The target, a ParE-like toxin domain-containing protein from a type II toxin-antitoxin system of Alicyclobacillaceae, had this sequence: MIPFFHRPPFERYIKKLVEKPLKNLFQEAVMDILTNPYCGQIKVGDLQGFWGYDIQYKGINYEIAYVIIENDDGSPQSVVFYMAGTRENFWNEIKRYLR

The starting binder was this nanobody: QLQLVESGGGLVQAGGSLRLSCTASGSFVNAGWFRQGPGKEREFVAVILFGGVFIYYVDSVKGRFTISRDNAKNTLYLQMNSLKSEDTAVYYCAAQAYSYDPYFYWGKGTRVTVSS

Folding the sequences together gives this model.
Amino acid sequence: MIPFFHRPPFERYIKKLVEKPLKNLFQEAVMDILTNPYCGQIKVGDLQGFWGYDIQYKGINYEIAYVIIENDDGSPQSVVFYMAGTRENFWNEIKRYLR
Amino acid sequence: QLQLVESGGGLVQAGGSLRLSCTASGSFVNAGWFRQGPGKEREFVAVILFGGVFIYYVDSVKGRFTISRDNAKNTLYLQMNSLKSEDTAVYYCAAQAYSYDPYFYWGKGTRVTVSS
Repeated sequence: MIPFFHRPPFERYIKKLVEKPLKNLFQEAVMDILTNPYCGQIKVGDLQGFWGYDIQYKGINYEIAYVIIENDDGSPQSVVFYMAGTRENFWNEIKRYLR
Repeated sequence: QLQLVESGGGLVQAGGSLRLSCTASGSFVNAGWFRQGPGKEREFVAVILFGGVFIYYVDSVKGRFTISRDNAKNTLYLQMNSLKSEDTAVYYCAAQAYSYDPYFYWGKGTRVTVSS
């Protein structure tokens, strides 16, 4: 399990999860990312540097947006969790959050 | 800046119990216990994340160790039951004060020795 940090929107989203099966899927996703950060999908273009992890639950597509901080040798040093949400405006909110 | 002070380490016989405490100088959102045994790399033991929403344990301590927190006291605990010689290590508390802070702050560690 590698070191990690998170931005306030991610914590707020996690704390608002009510349904236990969905919480369990998010809990599992967080551990998957912290075990192997490259298990997600790398983003390109305006979102270069971001990774996404998809979670499917009851026909809804959720995503976790995160960044991998790498050591000089390319190995993962830490993960930064930025946001979680459903697909609709999710990545546009990430772009606005990037300052 | 967050300052962390561990306590509760010591010498204990196999099968025994210890409770480790970590008192923080302020509130924290994520925290955990890590350990480093002789000649080994530091490994996570237990973490409590997002204000308590997610709790994880390394497989070797599941069912024996319990992580908890007392927000009123800014304190993190590790209840260690059914201790084994392989639990011998220096135990470190680590915590993150704010979600946007890129740093985890570390205590100086407390030694746990489990004798046969």

The site combined a strand near the target's N terminus, Phe4 to His6, with a helical surface carrying Phe10, Glu11, Ile14 and Lys15 and, further along, Phe26, Gln27, Val30 and Met31. In the starting model, the nanobody's CDR2 region laid Phe50, Val53, Phe54 and Tyr56 against the helices, while Ser99 and Tyr100 of CDR3 paired with the backbone of target His6. From CDR1, Val29 touched target Glu11 and Asn30 hydrogen-bonded to His6, and the framework residues Phe44 and Val47 covered target Met1. Numbering is sequential along each chain and follows no antibody scheme. All structures and binding outcomes here were predicted by computer, and none was measured.

The first step, Y56F at the far end of CDR2, reduced predicted binding relative to the starting design, which remained the baseline. The binder's Tyr56 had hydrogen-bonded to the backbone of target Gln27 while resting against Gln27 and Met31. Phenylalanine kept that packing but had no hydroxyl for the bond. This may have contributed, although binder Phe50 also lost contact with target Phe4.

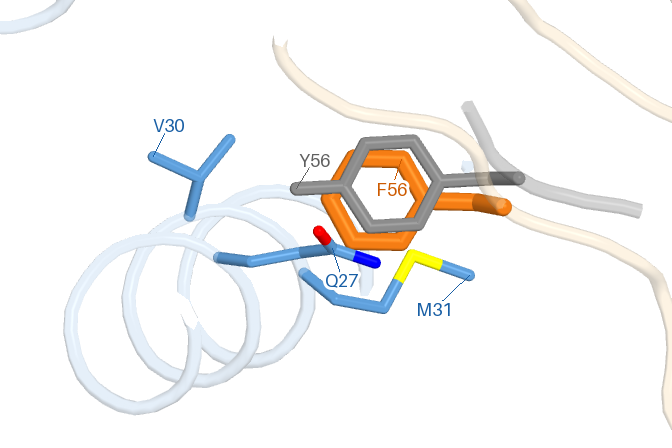
Y56F beside target Gln27, Val30 and Met31, with the old side chain in gray, the new one in orange and target residues in blue. Dashes in these pictures mark polar contacts in a single prediction; the discussion ignores those that don't recur across predictions.

S99R, in CDR3, left predicted binding about unchanged and was not kept. The arginine lay against target His6 and Glu11 and formed a salt bridge with the glutamate, but the main-chain hydrogen bond between Ser99 and His6 disappeared. The new charge pair may simply have offset the lost backbone pairing.

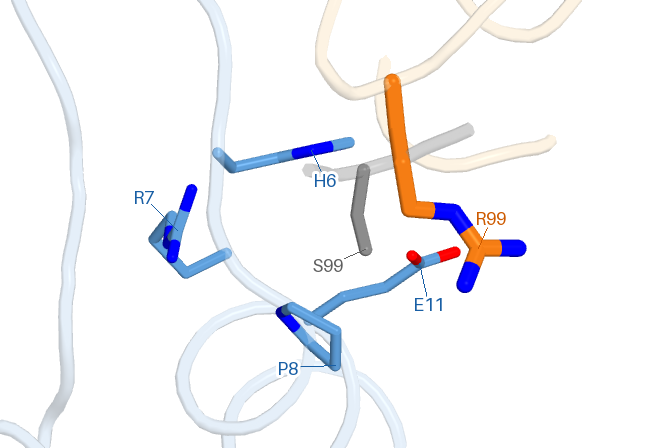
S99R with target His6, Arg7, Pro8 and Glu11.

With F104W, further along CDR3, predicted affinity increased. Phe104 had only grazed target Phe4, whereas tryptophan packed against it and hydrogen-bonded to its backbone. Binder Pro102 also came into contact with target Phe5. An indole offers both a broader ring and an NH donor, which probably suited a strand presenting an aromatic side chain next to available backbone. The Trp104 design became the baseline.

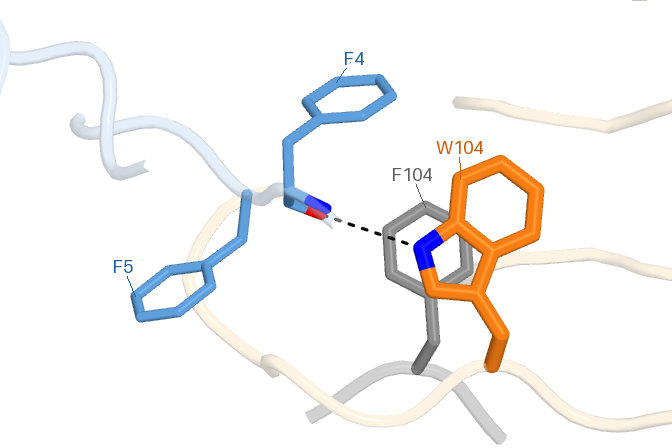
F104W with target Phe4 and Phe5.

Y56F was then tried on this new background, and the modelled interaction got weaker. The phenyl ring contacted target Gln27, Val30 and Met31, and binder Phe44 reached Met31, but the hydrogen bond to the Gln27 backbone was again missing. The extra nonpolar contact apparently did not compensate, and tyrosine stayed.

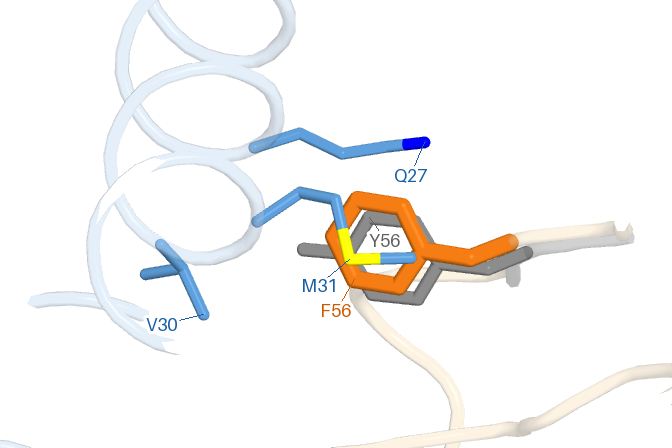
Y56F with target Gln27, Val30 and Met31.

The CDR2 mutation F54L was predicted to bind far more weakly. Binder Phe54 had sat among target Ile14, Phe26, Gln27 and Val30, a largely hydrophobic patch on the helices. With leucine, the complex could not be modelled reliably, so there were no new contacts to interpret. The result suggested that hydrophobicity alone was insufficient and that the ring's size or flat shape mattered.

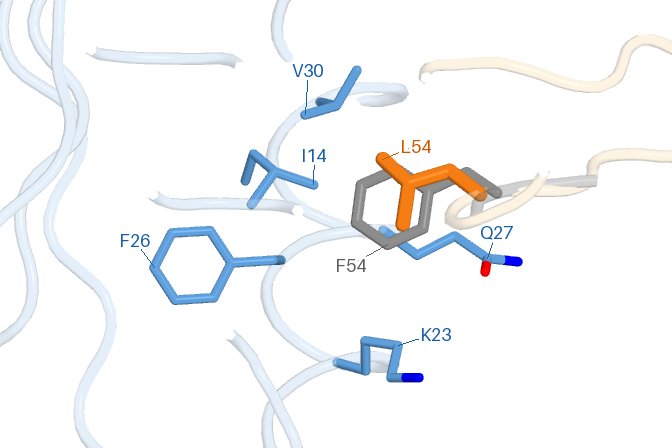
F54L with target Ile14, Lys23, Phe26, Gln27 and Val30.

Predicted affinity decreased with Y56I. The branched aliphatic side chain still met target Gln27 and Met31, but could not reproduce the tyrosine's hydrogen bond to the backbone. Contacts appeared elsewhere, from binder Phe44 to target Met31 and from binder Gln96 to target Phe5, without bringing the design level with the baseline.

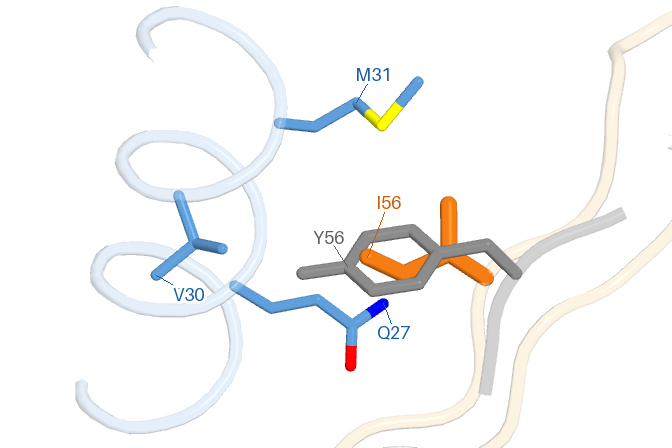
Y56I with target Gln27, Val30 and Met31.

Next came F54T, which greatly reduced predicted binding. As with leucine, no trustworthy placement of the nanobody emerged. Threonine is small and partly polar, and presumably could not cover the surface that phenylalanine had occupied between target Ile14, Phe26 and Val30. The baseline kept Phe54.

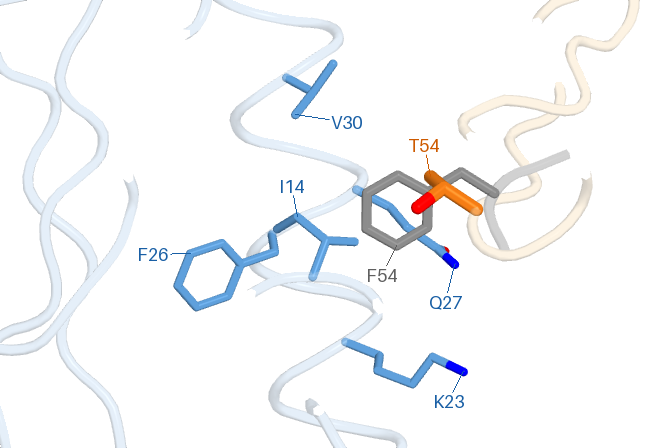
F54T with target Ile14, Lys23, Phe26, Gln27 and Val30.

After Y56V, predicted binding was essentially unchanged, and the mutation was not carried forward. Valine retained the packing on target Gln27 and Met31 and gave up the hydrogen bond, while binder Gln96 picked up target Phe5. Losing that bond therefore did not always carry a net cost, and could not be the whole explanation at position 56. The contacts did not show why valine was tolerated when the similar isoleucine was not.

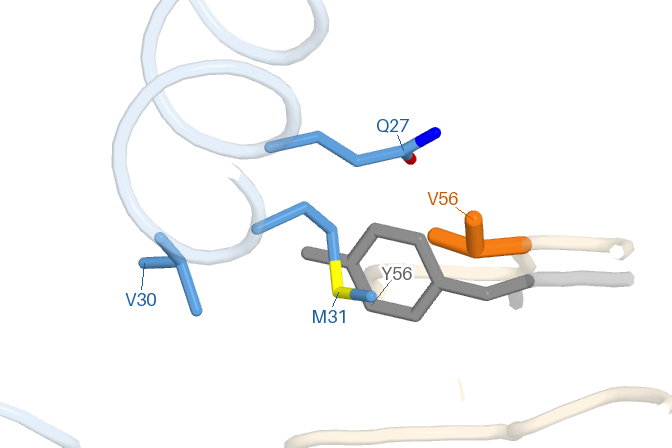
Y56V with target Gln27, Val30 and Met31.

V29H, in CDR1, was predicted to bind more tightly. In the baseline, Val29 made only marginal contact with target Glu11. Histidine packed against that glutamate and hydrogen-bonded to it, and a longer, polar side chain was plausibly a better neighbour for a carboxylate than valine's methyl groups.

The surroundings shifted too. Binder Phe50 gained contact with Glu11, both it and Val53 drew away from target Ile14, and Ser99 stayed hydrogen-bonded to target His6, though no longer main chain to main chain. His29 joined Trp104 in the baseline.

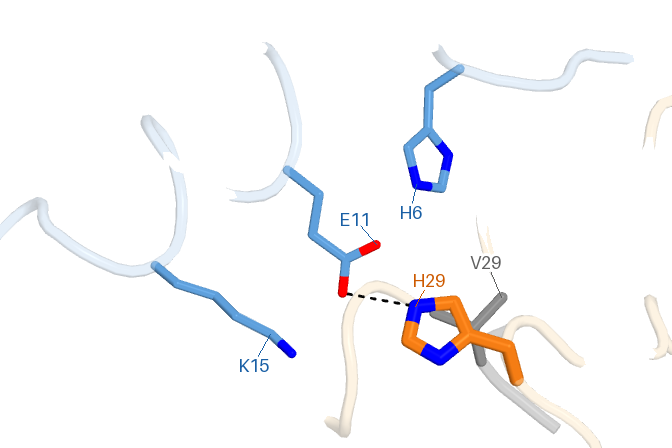
V29H with target His6, Glu11 and Lys15.

The modelled interaction became much weaker with Y56R. Tyr56 in this baseline rested on target Gln27, Val30 and Met31 and bonded to the Gln27 backbone. Arginine lost that bond and the Val30 contact, while forming a salt bridge with target Glu28. A flexible, charged side chain was probably a poor match for this partly nonpolar surface, even with an acidic partner in reach.

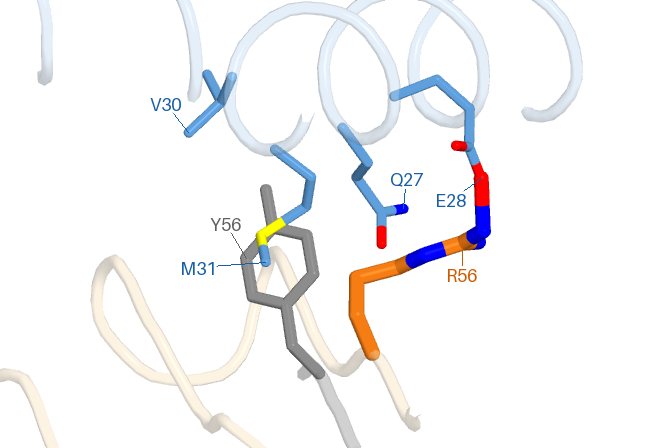
Y56R with target Gln27, Glu28, Val30 and Met31.

Y56F, now in the presence of His29 and Trp104, lowered predicted affinity once more. This comparison was especially clean, because packing on target Gln27, Val30 and Met31 was preserved and only the hydrogen bond to the Gln27 backbone went missing. It suggested that, given a six-membered ring in this position, the hydroxyl made a useful contribution.

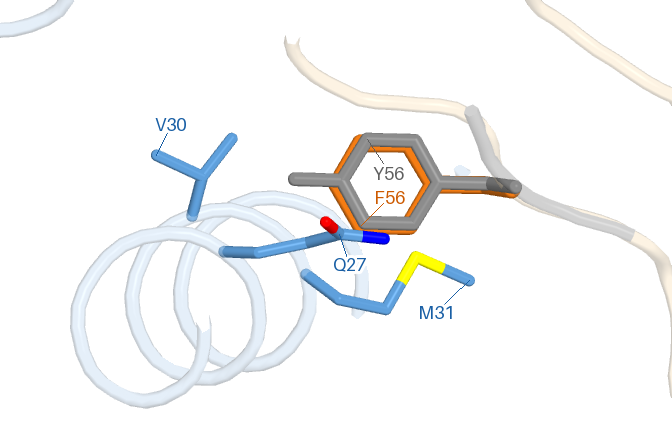
Y56F with target Gln27, Val30 and Met31.

In CDR3, Y100R reduced predicted binding. Tyr100 had been leaning on target Pro8, whereas arginine merely brushed Phe5, His6 and Pro8 and found no salt bridge. The neighbouring binder residue, Ser99, also lost its backbone hydrogen bond to His6. The loop seemed to have loosened its hold on the strand with nothing gained in return.

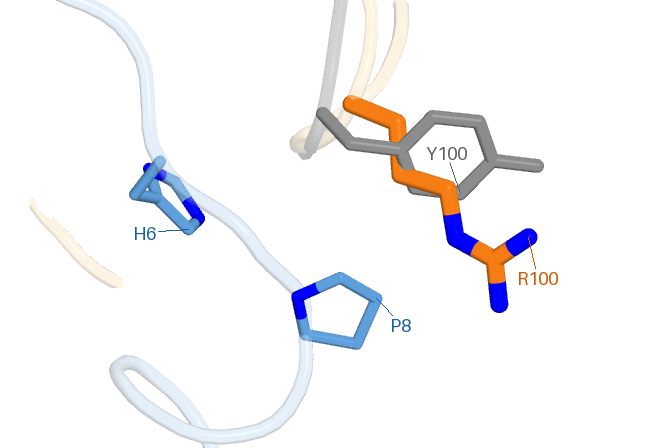
Y100R with target His6 and Pro8.

V53I, in CDR2, made no appreciable difference to predicted affinity. Val53 lay at the fringe of target Ile14, Lys15, Lys23 and Gln27, and the extra carbon of isoleucine brought it properly against Lys15. A little more contact with a flexible lysine was probably worth little, and valine was retained.

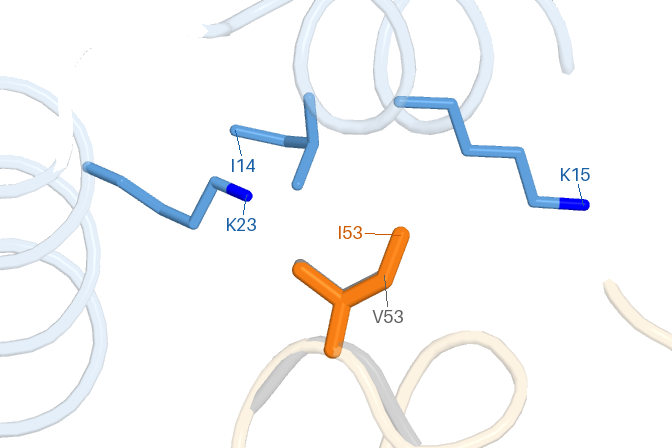
V53I with target Ile14, Lys15 and Lys23.

The Y56W design was predicted to bind more weakly than the baseline. Tryptophan contacted target Gln27, Glu28 and Met31, but lacked the tyrosine's contact with Val30 and its bond to the Gln27 backbone. Although indole can donate a hydrogen bond, its NH sits quite differently from a phenolic hydroxyl, and the bulkier ring apparently could not use it here.

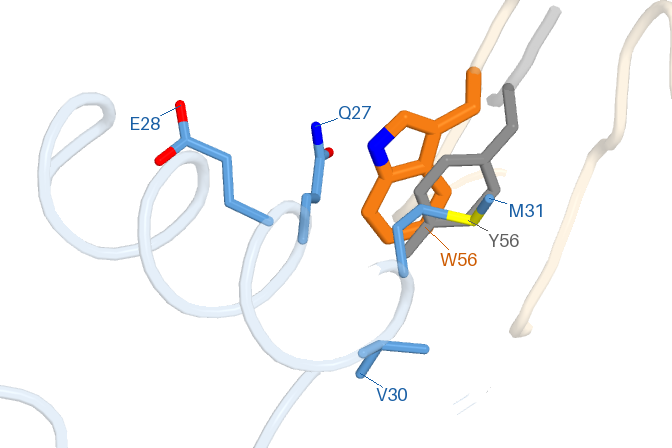
Y56W with target Gln27, Glu28, Val30 and Met31.

With Y100G, predicted affinity increased greatly. Removing the ring gave up the contact with target Pro8, but the backbone of Gly100 now hydrogen-bonded to target His6. Binder Ser99, meanwhile, exchanged its backbone bond for side-chain hydrogen bonds to His6 and Glu11.

Glycine can adopt backbone angles that other residues disfavour, and that freedom, or simply the lack of bulk, may have let the loop settle against the target. Either reading would fit the arginine result, in which one large side chain had replaced another. Gly100 entered the baseline.

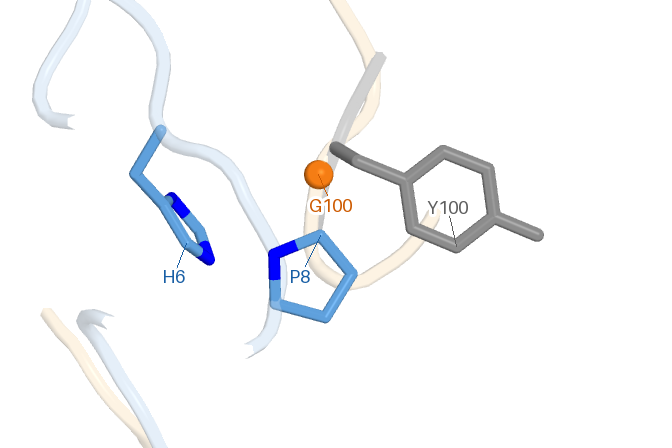
Y100G with target His6 and Pro8.

N30D, in CDR1, weakened the modelled interaction. By this stage Asn30 was scarcely in contact with target His6, and aspartate likewise only skimmed Phe4 and His6. Binder Phe44, Val53 and Phe54 actually gained packing, so the contacts did not explain the decline. One possibility was the cost of bringing a negative charge to the interface without a partner. Asparagine stayed.

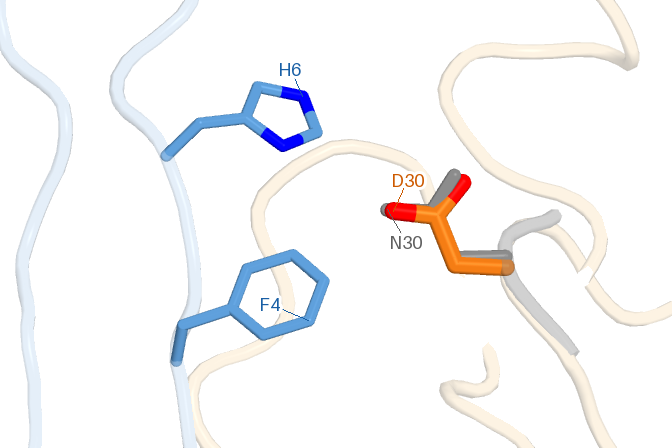
N30D with target Phe4 and His6.

Predicted binding was reduced by S99K. Lysine formed a salt bridge with target Glu11, but gave up the serine's hydrogen bonds to His6 and Glu11 and put its positive charge near target Lys15. The backbone bond from binder Gly100 to His6 was lost as well. Repulsion and the disrupted network probably outweighed the charge pair, which had also brought no net benefit with arginine on the starting background.

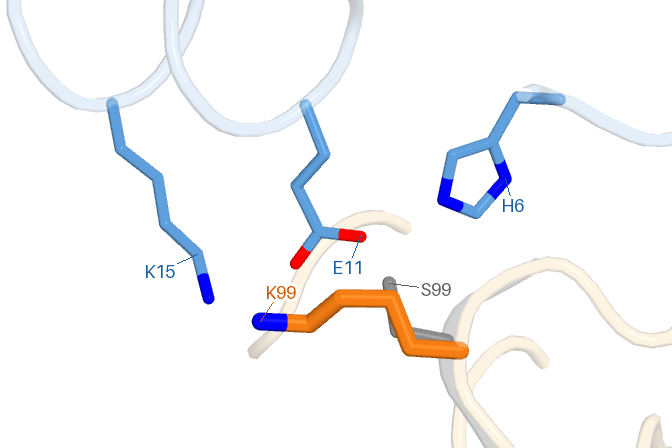
S99K with target His6, Glu11 and Lys15.

The best design overall was V29H/Y100G/F104W, which had a confidently modelled interface and was predicted to bind far more tightly than the starting nanobody. Its sequence was: QLQLVESGGGLVQAGGSLRLSCTASGSFHNAGWFRQGPGKEREFVAVILFGGVFIYYVDSVKGRFTISRDNAKNTLYLQMNSLKSEDTAVYYCAAQAYSGDPYWYWGKGTRVTVSS

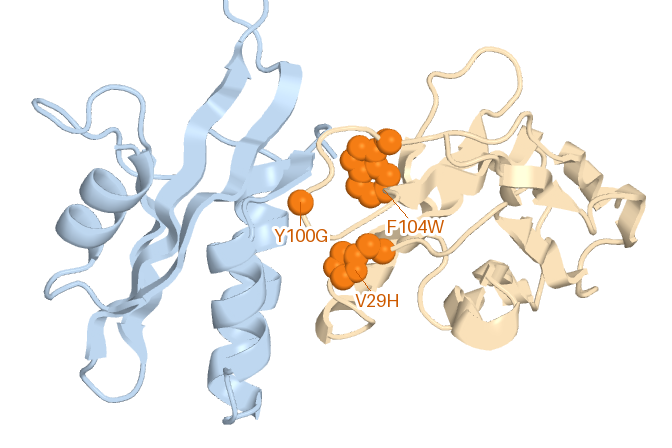
The whole final complex, with the target in pale blue, the binder in pale orange and the V29H/Y100G/F104W changes as orange spheres.

On the target's helical surface, the predictions favored aromatic packing from CDR2. Binder Phe54, against target Ile14, Phe26 and Gln27, appeared to be an anchor, since both smaller replacements were strongly disfavored. At position 56, nothing tried surpassed tyrosine, which combined packing on target Val30 and Met31 with a bond to the Gln27 backbone, though valine was about as good. Binder Phe44, Val47, Leu49, Phe50 and Ile55 also contacted the target, but their preferences went untested.

Around the target's strand and Glu11, the predictions favored well-placed hydrogen bonds: tryptophan at binder position 104 for Phe4 and its backbone, histidine at 29 for Glu11, and a small serine at 99 followed by glycine at 100 for His6 and Glu11. They argued against shrinking Phe54, against phenylalanine, isoleucine or tryptophan at 56, and against adding charge. None of the charged residues tried at binder positions 30, 56, 99 and 100 improved predicted binding, even when it formed a salt bridge.